Designing a minibinder against a class II aldolase/adducin family protein

The target was a class II aldolase/adducin family protein from Natrialbaceae, or possibly one domain of it.

Target sequence: MVGVDGDQRGGAMAPSSEVPMHAAIYRREDVGAIVHTHSPWSTAMAVAHEPLPPIHYMIVAVGKSVPVAEYAPYGTDALAENIVTAMDEADATASFIENHGLVVTASDLETALENTHHVESLARLYLQTRAAGMEPRTLSNEQLETVLEQFESYGQ

Starting binder sequence: MKTITVFYRDDDGHLLRLENVDDDDDDDDDDIKIRATVYNFDDFLGGKDASFDSPASPDILKKAKKLMKKLIKLLQ

Every structure and every shift in binding described here was predicted by a computational model, and none was measured.

Mutant 1. The changes p.Phe41Lys, p.Asp49Glu and p.Leu61Phe made binding likely to be far looser than in the starting design, which served as the template. The model could not place this mutant reliably, so its contacts were unknown. In the template, Phe41 in the binder's first helix lay against target Tyr26, while Asp49 only grazed the target loop around Ala12 and Pro15, and Leu61 grazed target Val2. Trading an aromatic ring for a charged lysine was a plausible cost, though the changes could not be judged separately.

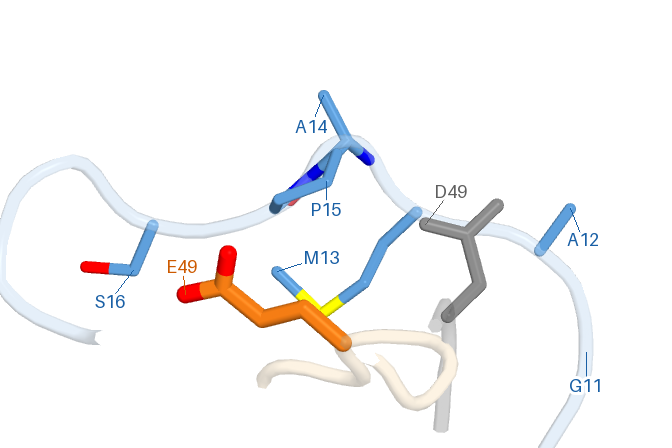
The p.Asp49Glu change is laid onto the template's pose near target Gly11 to Ser16, with the old side chain gray, the new one orange and target residues blue. In every panel, a dashed line is a polar contact in that particular model; the description keeps to bonds found in a majority of the models.

Mutant 2. Predicted affinity went down with p.Arg35Leu and p.Ala64Leu. Arg35, on the binder's third strand, had formed a salt bridge with target Asp5, which an uncharged leucine could not replace. Leu64 reached target Leu109 more fully than alanine had, but binder Arg9 lost its packing against target Gly32. The added hydrophobic contact apparently did not cover these losses, and the template stayed.

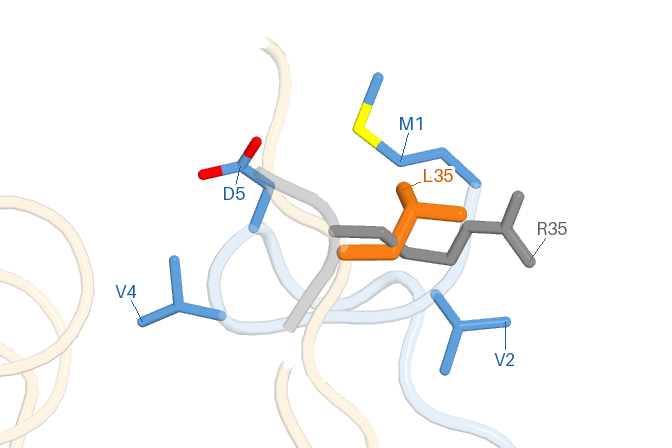
The p.Arg35Leu change is shown with target Met1, Val2, Val4 and Asp5.

Mutant 3. According to the model, binding after p.Phe41Leu, p.Asp49Asn and p.Leu75Ala fell far below the template's. Leu41 had no lasting hold on target Tyr26, and Asn49 only brushed target Val19. At the end of the second helix, Leu75 had rested against target Ser39 and Glu120, whereas alanine met target Pro40 instead. The binder shifted, and its Thr3 lost a backbone hydrogen bond to target His38. Shrinking two hydrophobic side chains at once may have left it poorly anchored.

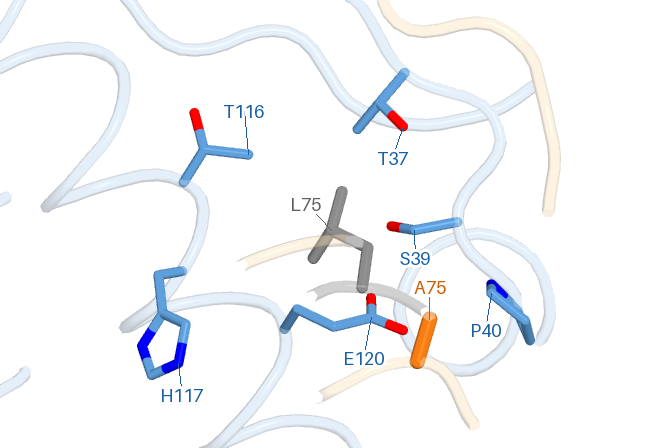
The p.Leu75Ala change is shown with target Thr37, Ser39, Pro40 and Glu120.

Mutant 4. With p.Pro55Val, p.Ala56Gln and p.Leu75Ile in place, the target was predicted to be engaged less well than by the template. Valine gave up the contact that the loop proline had made with target Met1, and position 56 stayed clear of the target. Ile75 kept target Ser39 but exchanged Glu120 for Thr37. As the binder moved, its Leu67 and Leu71 lost contact with target Glu110 and His117, respectively. Isoleucine branches closer to the backbone than leucine, which may have seated the helix differently.

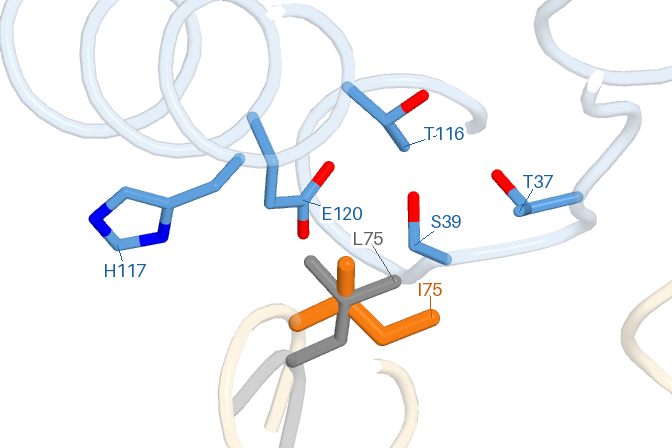
The p.Leu75Ile change is shown with target Thr37, Ser39, His117 and Glu120.

Mutant 5. Modelled binding was impaired under p.Thr3Gln and p.Ile34Tyr, and the template was retained. Gln3, just before the binder's first strand, kept the backbone hydrogen bond to target His38 and added a hydrogen bond to target Thr37. Tyr34, on the third strand, settled against target Val4, which isoleucine had hardly reached. Contacts were gained elsewhere too, so they did not explain the decline.

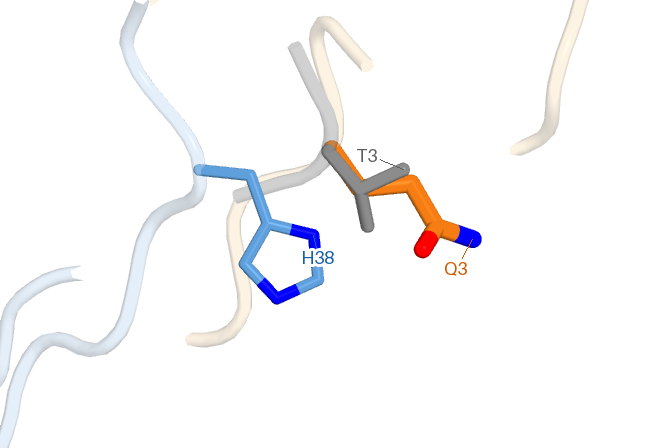
The p.Thr3Gln change is shown beside target His38.

Mutant 6. The changes p.Phe7Thr and p.Asp49Phe reinforced the predicted interaction, and this mutant became the template. Phe7, on the first strand, had leaned on target His22 while hydrogen bonding through its backbone to target Ile34 and Tyr26. Threonine kept those bonds, fitted against both target rings, His22 and Tyr26, and hydrogen bonded to each. Meanwhile Phe49 covered target Pro15, Val19 and Ala23, a nonpolar patch that aspartate had left largely unused. The binder shifted, and although both changes made chemical sense, neither could be credited alone.

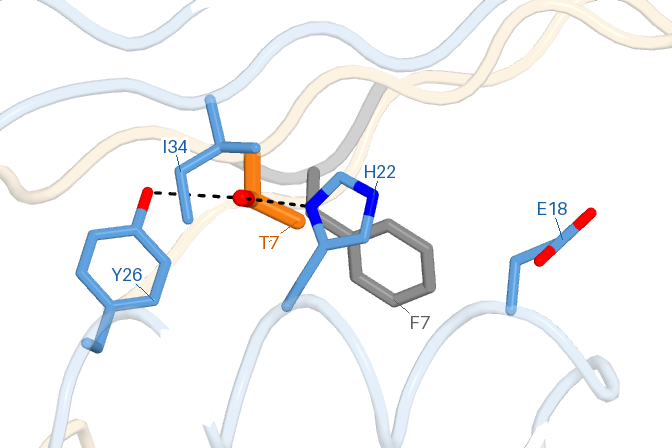
The p.Phe7Thr change is shown with target Glu18, His22, Tyr26 and Ile34.

Mutant 7. The p.Glu19Met change left binding likely on par with the new template and was not kept. Neither side chain at this position on the binder's second strand made lasting contact with the target. Binder Thr5 and Val6 lost their packing against target His22 and Leu113, respectively, with no evident cost.

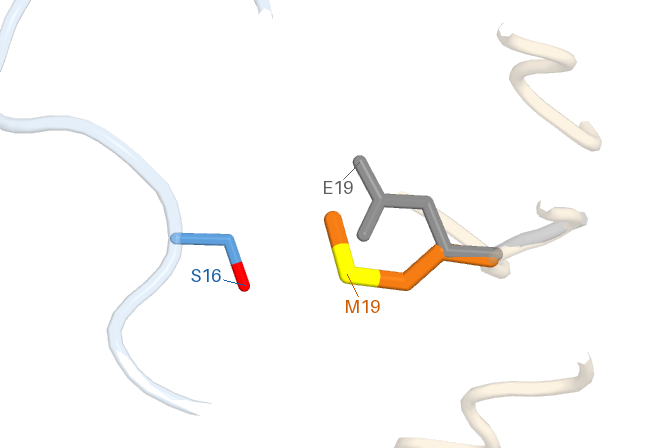
The p.Glu19Met change is shown near target Ser16.

Mutant 8. Predicted affinity dropped steeply with p.Arg9Ser, p.Gly47Trp and p.Lys63Asn. In the template, Arg9 lay along target Tyr26, formed a salt bridge with target Asp30 and hydrogen bonded to the backbone of target Val31. Serine kept only the backbone bond to target Gly32. Asn63 also gave up the salt bridge that lysine had made with target Glu110. Trp47 found target Pro20, but the binder moved and its Phe44 came away from target Tyr26. Losing charge pairs while uncovering that tyrosine probably outweighed the gain.

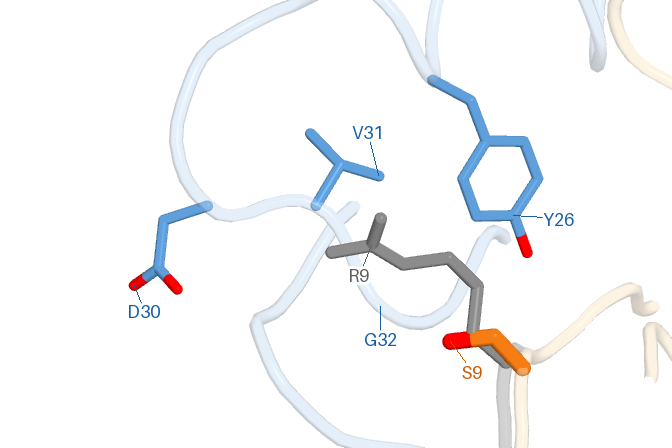
The p.Arg9Ser change is shown with target Tyr26, Asp30, Val31 and Gly32.

Mutant 9. By the model's estimate, p.Thr5Val, p.Arg9Tyr and p.Leu71Asn moved binding downward from the template. Val5 kept the backbone bond to target His36 but no longer touched target His22. Tyr9, like serine before it, retained only the bond to target Gly32. Leu71, on the second helix, had spanned target Leu113, Thr116 and His117, whereas the polar asparagine reached only Leu113. Each change removed side-chain contacts, so any of them could have contributed.

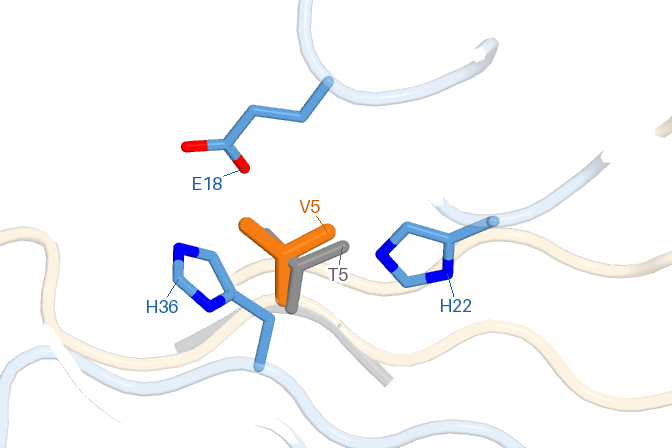
The p.Thr5Val change is shown with target Glu18, His22 and His36.

Mutant 10. With p.Ile4Val in place, the target was expected to be engaged about as well as by the template, which stayed. Ile4, on the first strand, had pressed against target Thr37, while the shorter valine only skimmed target Val35 to Thr37. The salt bridge from binder Lys63 to target Glu110 also disappeared, as did some packing against target Leu113. None of these contacts seemed decisive here.

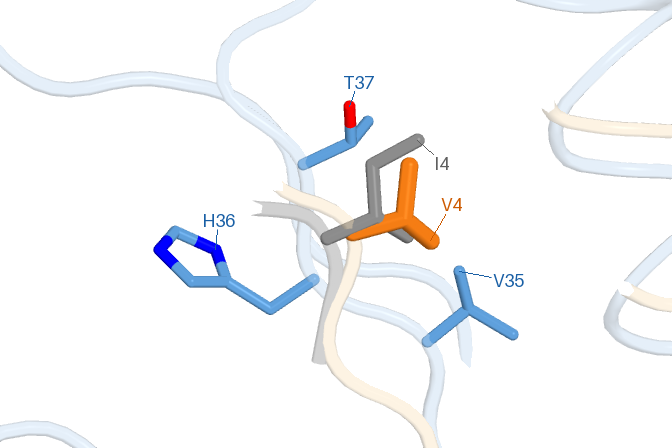
The p.Ile4Val change is shown with target Val35, His36 and Thr37.

Mutant 11. Computed binding improved under p.Thr3Tyr, p.Arg9Pro and p.Ala36Val, and all three were carried into the next template. Thr3 had by now only a glancing contact with the target, but tyrosine lay against target His36 and His38, with backbone hydrogen bonding to Thr37 and His38. Pro9 surrendered arginine's salt bridge and hydrogen bonds, yet rested against target Tyr26 and Gly32. Val36 stayed off the interface, and the binder shifted. The salt bridge to target Asp30 was thus dispensable in this combination. Unlike serine and tyrosine, proline preserved contact with target Tyr26, which may have been the more important job.

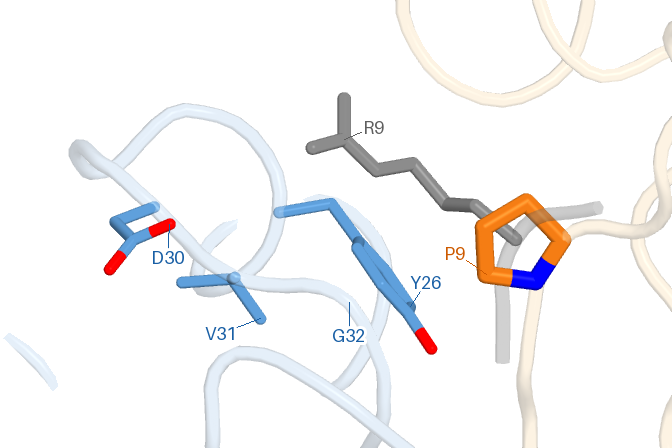
The p.Arg9Pro change is shown with target Tyr26, Asp30, Val31 and Gly32.

Mutant 12. The changes p.Leu15Ile and p.Leu71Ser undermined the predicted interaction and were dropped. Ile15, on the second strand, met target Tyr26 as leucine had. Ser71, however, touched only target Leu113, where leucine had also reached Val35 and Thr116. Binder Tyr8 lost contacts with target Tyr26 and Ala33 as well. Together with the earlier asparagine, this suggested that a polar residue at position 71 filled its largely hydrophobic site poorly, although neither was tested alone.

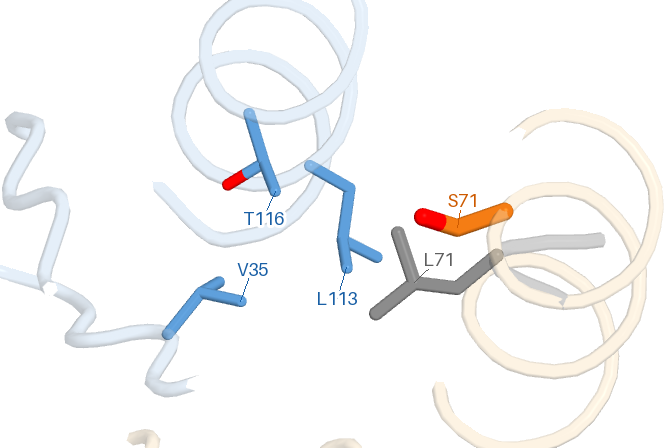
The p.Leu71Ser change is shown with target Val35, Leu113 and Thr116.

Mutant 13. With p.Leu15Asp, p.Leu45Glu and p.Phe49Val, the binder was likely far looser than the template. No trustworthy arrangement of the complex emerged. Both leucines had flanked target Tyr26, and Phe49 had by this stage covered target Val19, Pro20 and Ala23. Carboxylates are costly to bury, and valine has far less reach than phenylalanine, so the changes plausibly dismantled much of the binder's hydrophobic face.

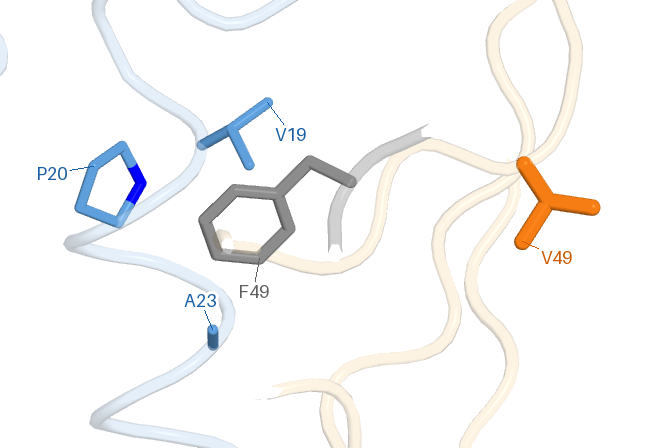
The p.Phe49Val change is laid onto the template's pose beside target Val19, Pro20 and Ala23.

Mutant 14. Predicted affinity was essentially flat with p.Glu19Gln, so the template stood. Glutamine, like glutamate and methionine, formed no persistent contact with the target. The binder moved and its Arg17 gained a hydrogen bond to target Ser16, without apparent benefit. Binder position 19 seemed indifferent to the loss of its charge.

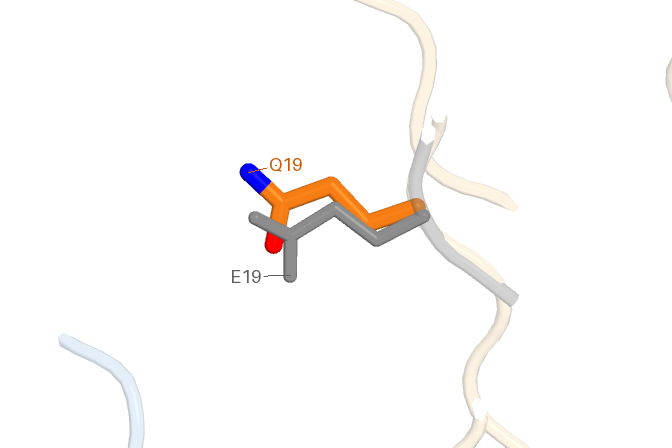
The p.Glu19Gln change is shown with no target residue near enough to draw.

Mutant 15. In the model, binding after p.Arg35Tyr and p.Phe49Leu slipped below the template's. Arg35 no longer had a regular partner on the target, and tyrosine merely brushed target Ala12. Leu49 kept target Val19 and reached Pro15, but let go of Pro20 and Ala23 as the binder shifted. A broad aromatic ring may have suited this patch better than a smaller aliphatic side chain, though an effect of Tyr35 could not be excluded.

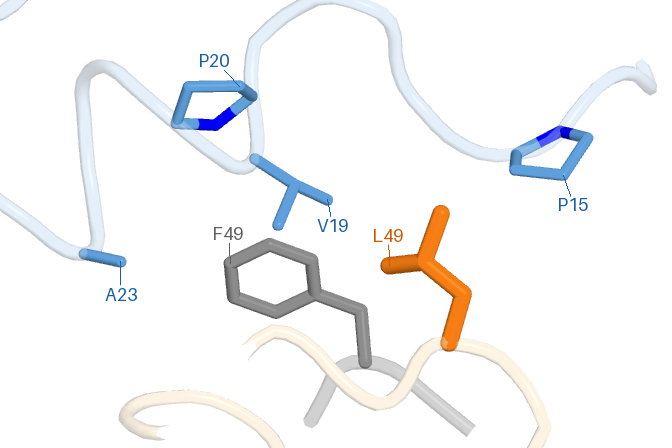
The p.Phe49Leu change is shown with target Pro15, Val19, Pro20 and Ala23.

Mutant 16. With p.Thr5Glu in place, the target was predicted to be engaged better, and this mutant became the template. Thr5 had been contributing only its backbone bond to target His36. Glutamate kept that bond, extended along target His22 and hydrogen bonded to it. Binder Lys2 also came to rest on target His38 and Ser39, and binder Arg17 on target Val19. Here the gain belonged to a single change, probably because glutamate offered both reach and a hydrogen bond acceptor, which the earlier valine lacked.

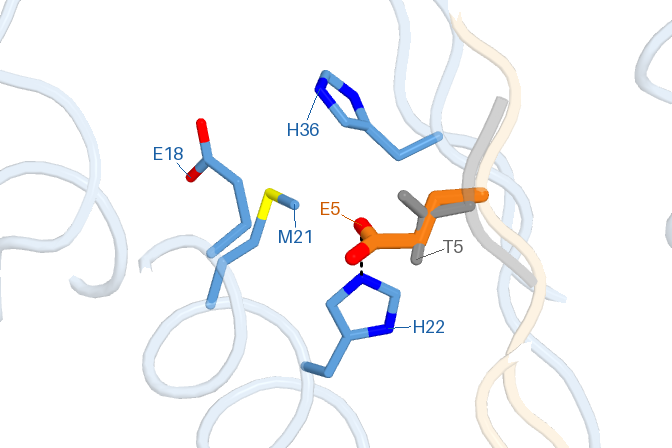
The p.Thr5Glu change is shown with target Glu18, Met21, His22 and His36.

Mutant 17. Modelled binding was impaired under p.Thr7Asp, and the change was not kept. Aspartate made the same kinds of contact with target His22, Tyr26 and Ile34 as threonine had. However, binder Glu5 lost its hydrogen bond to target His22, and binder Lys2 and Arg17 lost packing against target His38 and Val19, respectively. A second carboxylate may have competed with Glu5 for the histidine, or been harder to bury than a neutral hydroxyl.

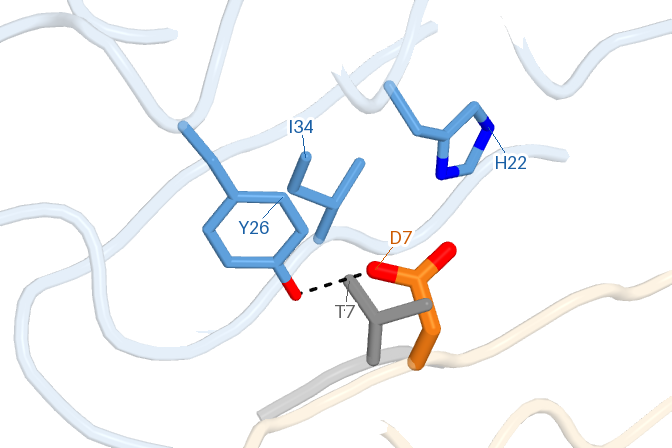
The p.Thr7Asp change is shown with target His22, Tyr26 and Ile34.

The best design overall was mutant 16, which carried p.Thr3Tyr, p.Thr5Glu, p.Phe7Thr, p.Arg9Pro, p.Ala36Val and p.Asp49Phe. It was predicted to bind far better than the starting design, with a confidently modelled interface.

Final binder sequence: MKYIEVTYPDDDGHLLRLENVDDDDDDDDDDIKIRVTVYNFDDFLGGKFASFDSPASPDILKKAKKLMKKLIKLLQ

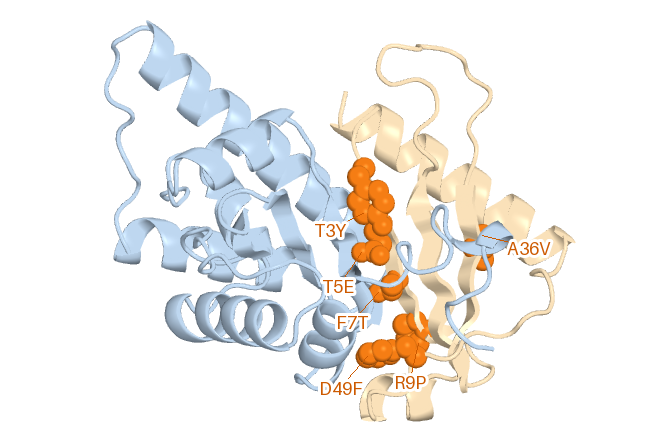
The whole final complex is shown with the target pale blue, the binder pale orange and the side chains that differ from the start as orange spheres.

The predictions favored a binder whose first strand and preceding loop paired, backbone to backbone, with target Ile34, His36 and His38. Along this stretch they favored an aromatic residue at binder position 3 against target His36 and His38, glutamate at 5 to reach target His22, and a small, neutral hydrogen bonding residue at 7 between target His22 and Tyr26. Target Tyr26 was best surrounded by nonpolar side chains, here binder Pro9, Leu15, Phe41 and Leu45. The patch at target Val19, Pro20 and Ala23 suited the aromatic rings of binder Phe44 and Phe49. On the second helix, leucines at 67, 71, 74 and 75 covered the target helix from Leu109 to Glu120.

The predictions argued against a second acid at binder position 7, charged residues in the cluster of 15, 41 and 45, polar residues at 71, and smaller side chains at 41, 49 or 75. Binder position 19 was tolerant, and position 4 accepted valine. The preferences for Glu5 over threonine and Thr7 over aspartate rested on single changes, while the other preferences were inferred from changes made together or from the modelled contacts.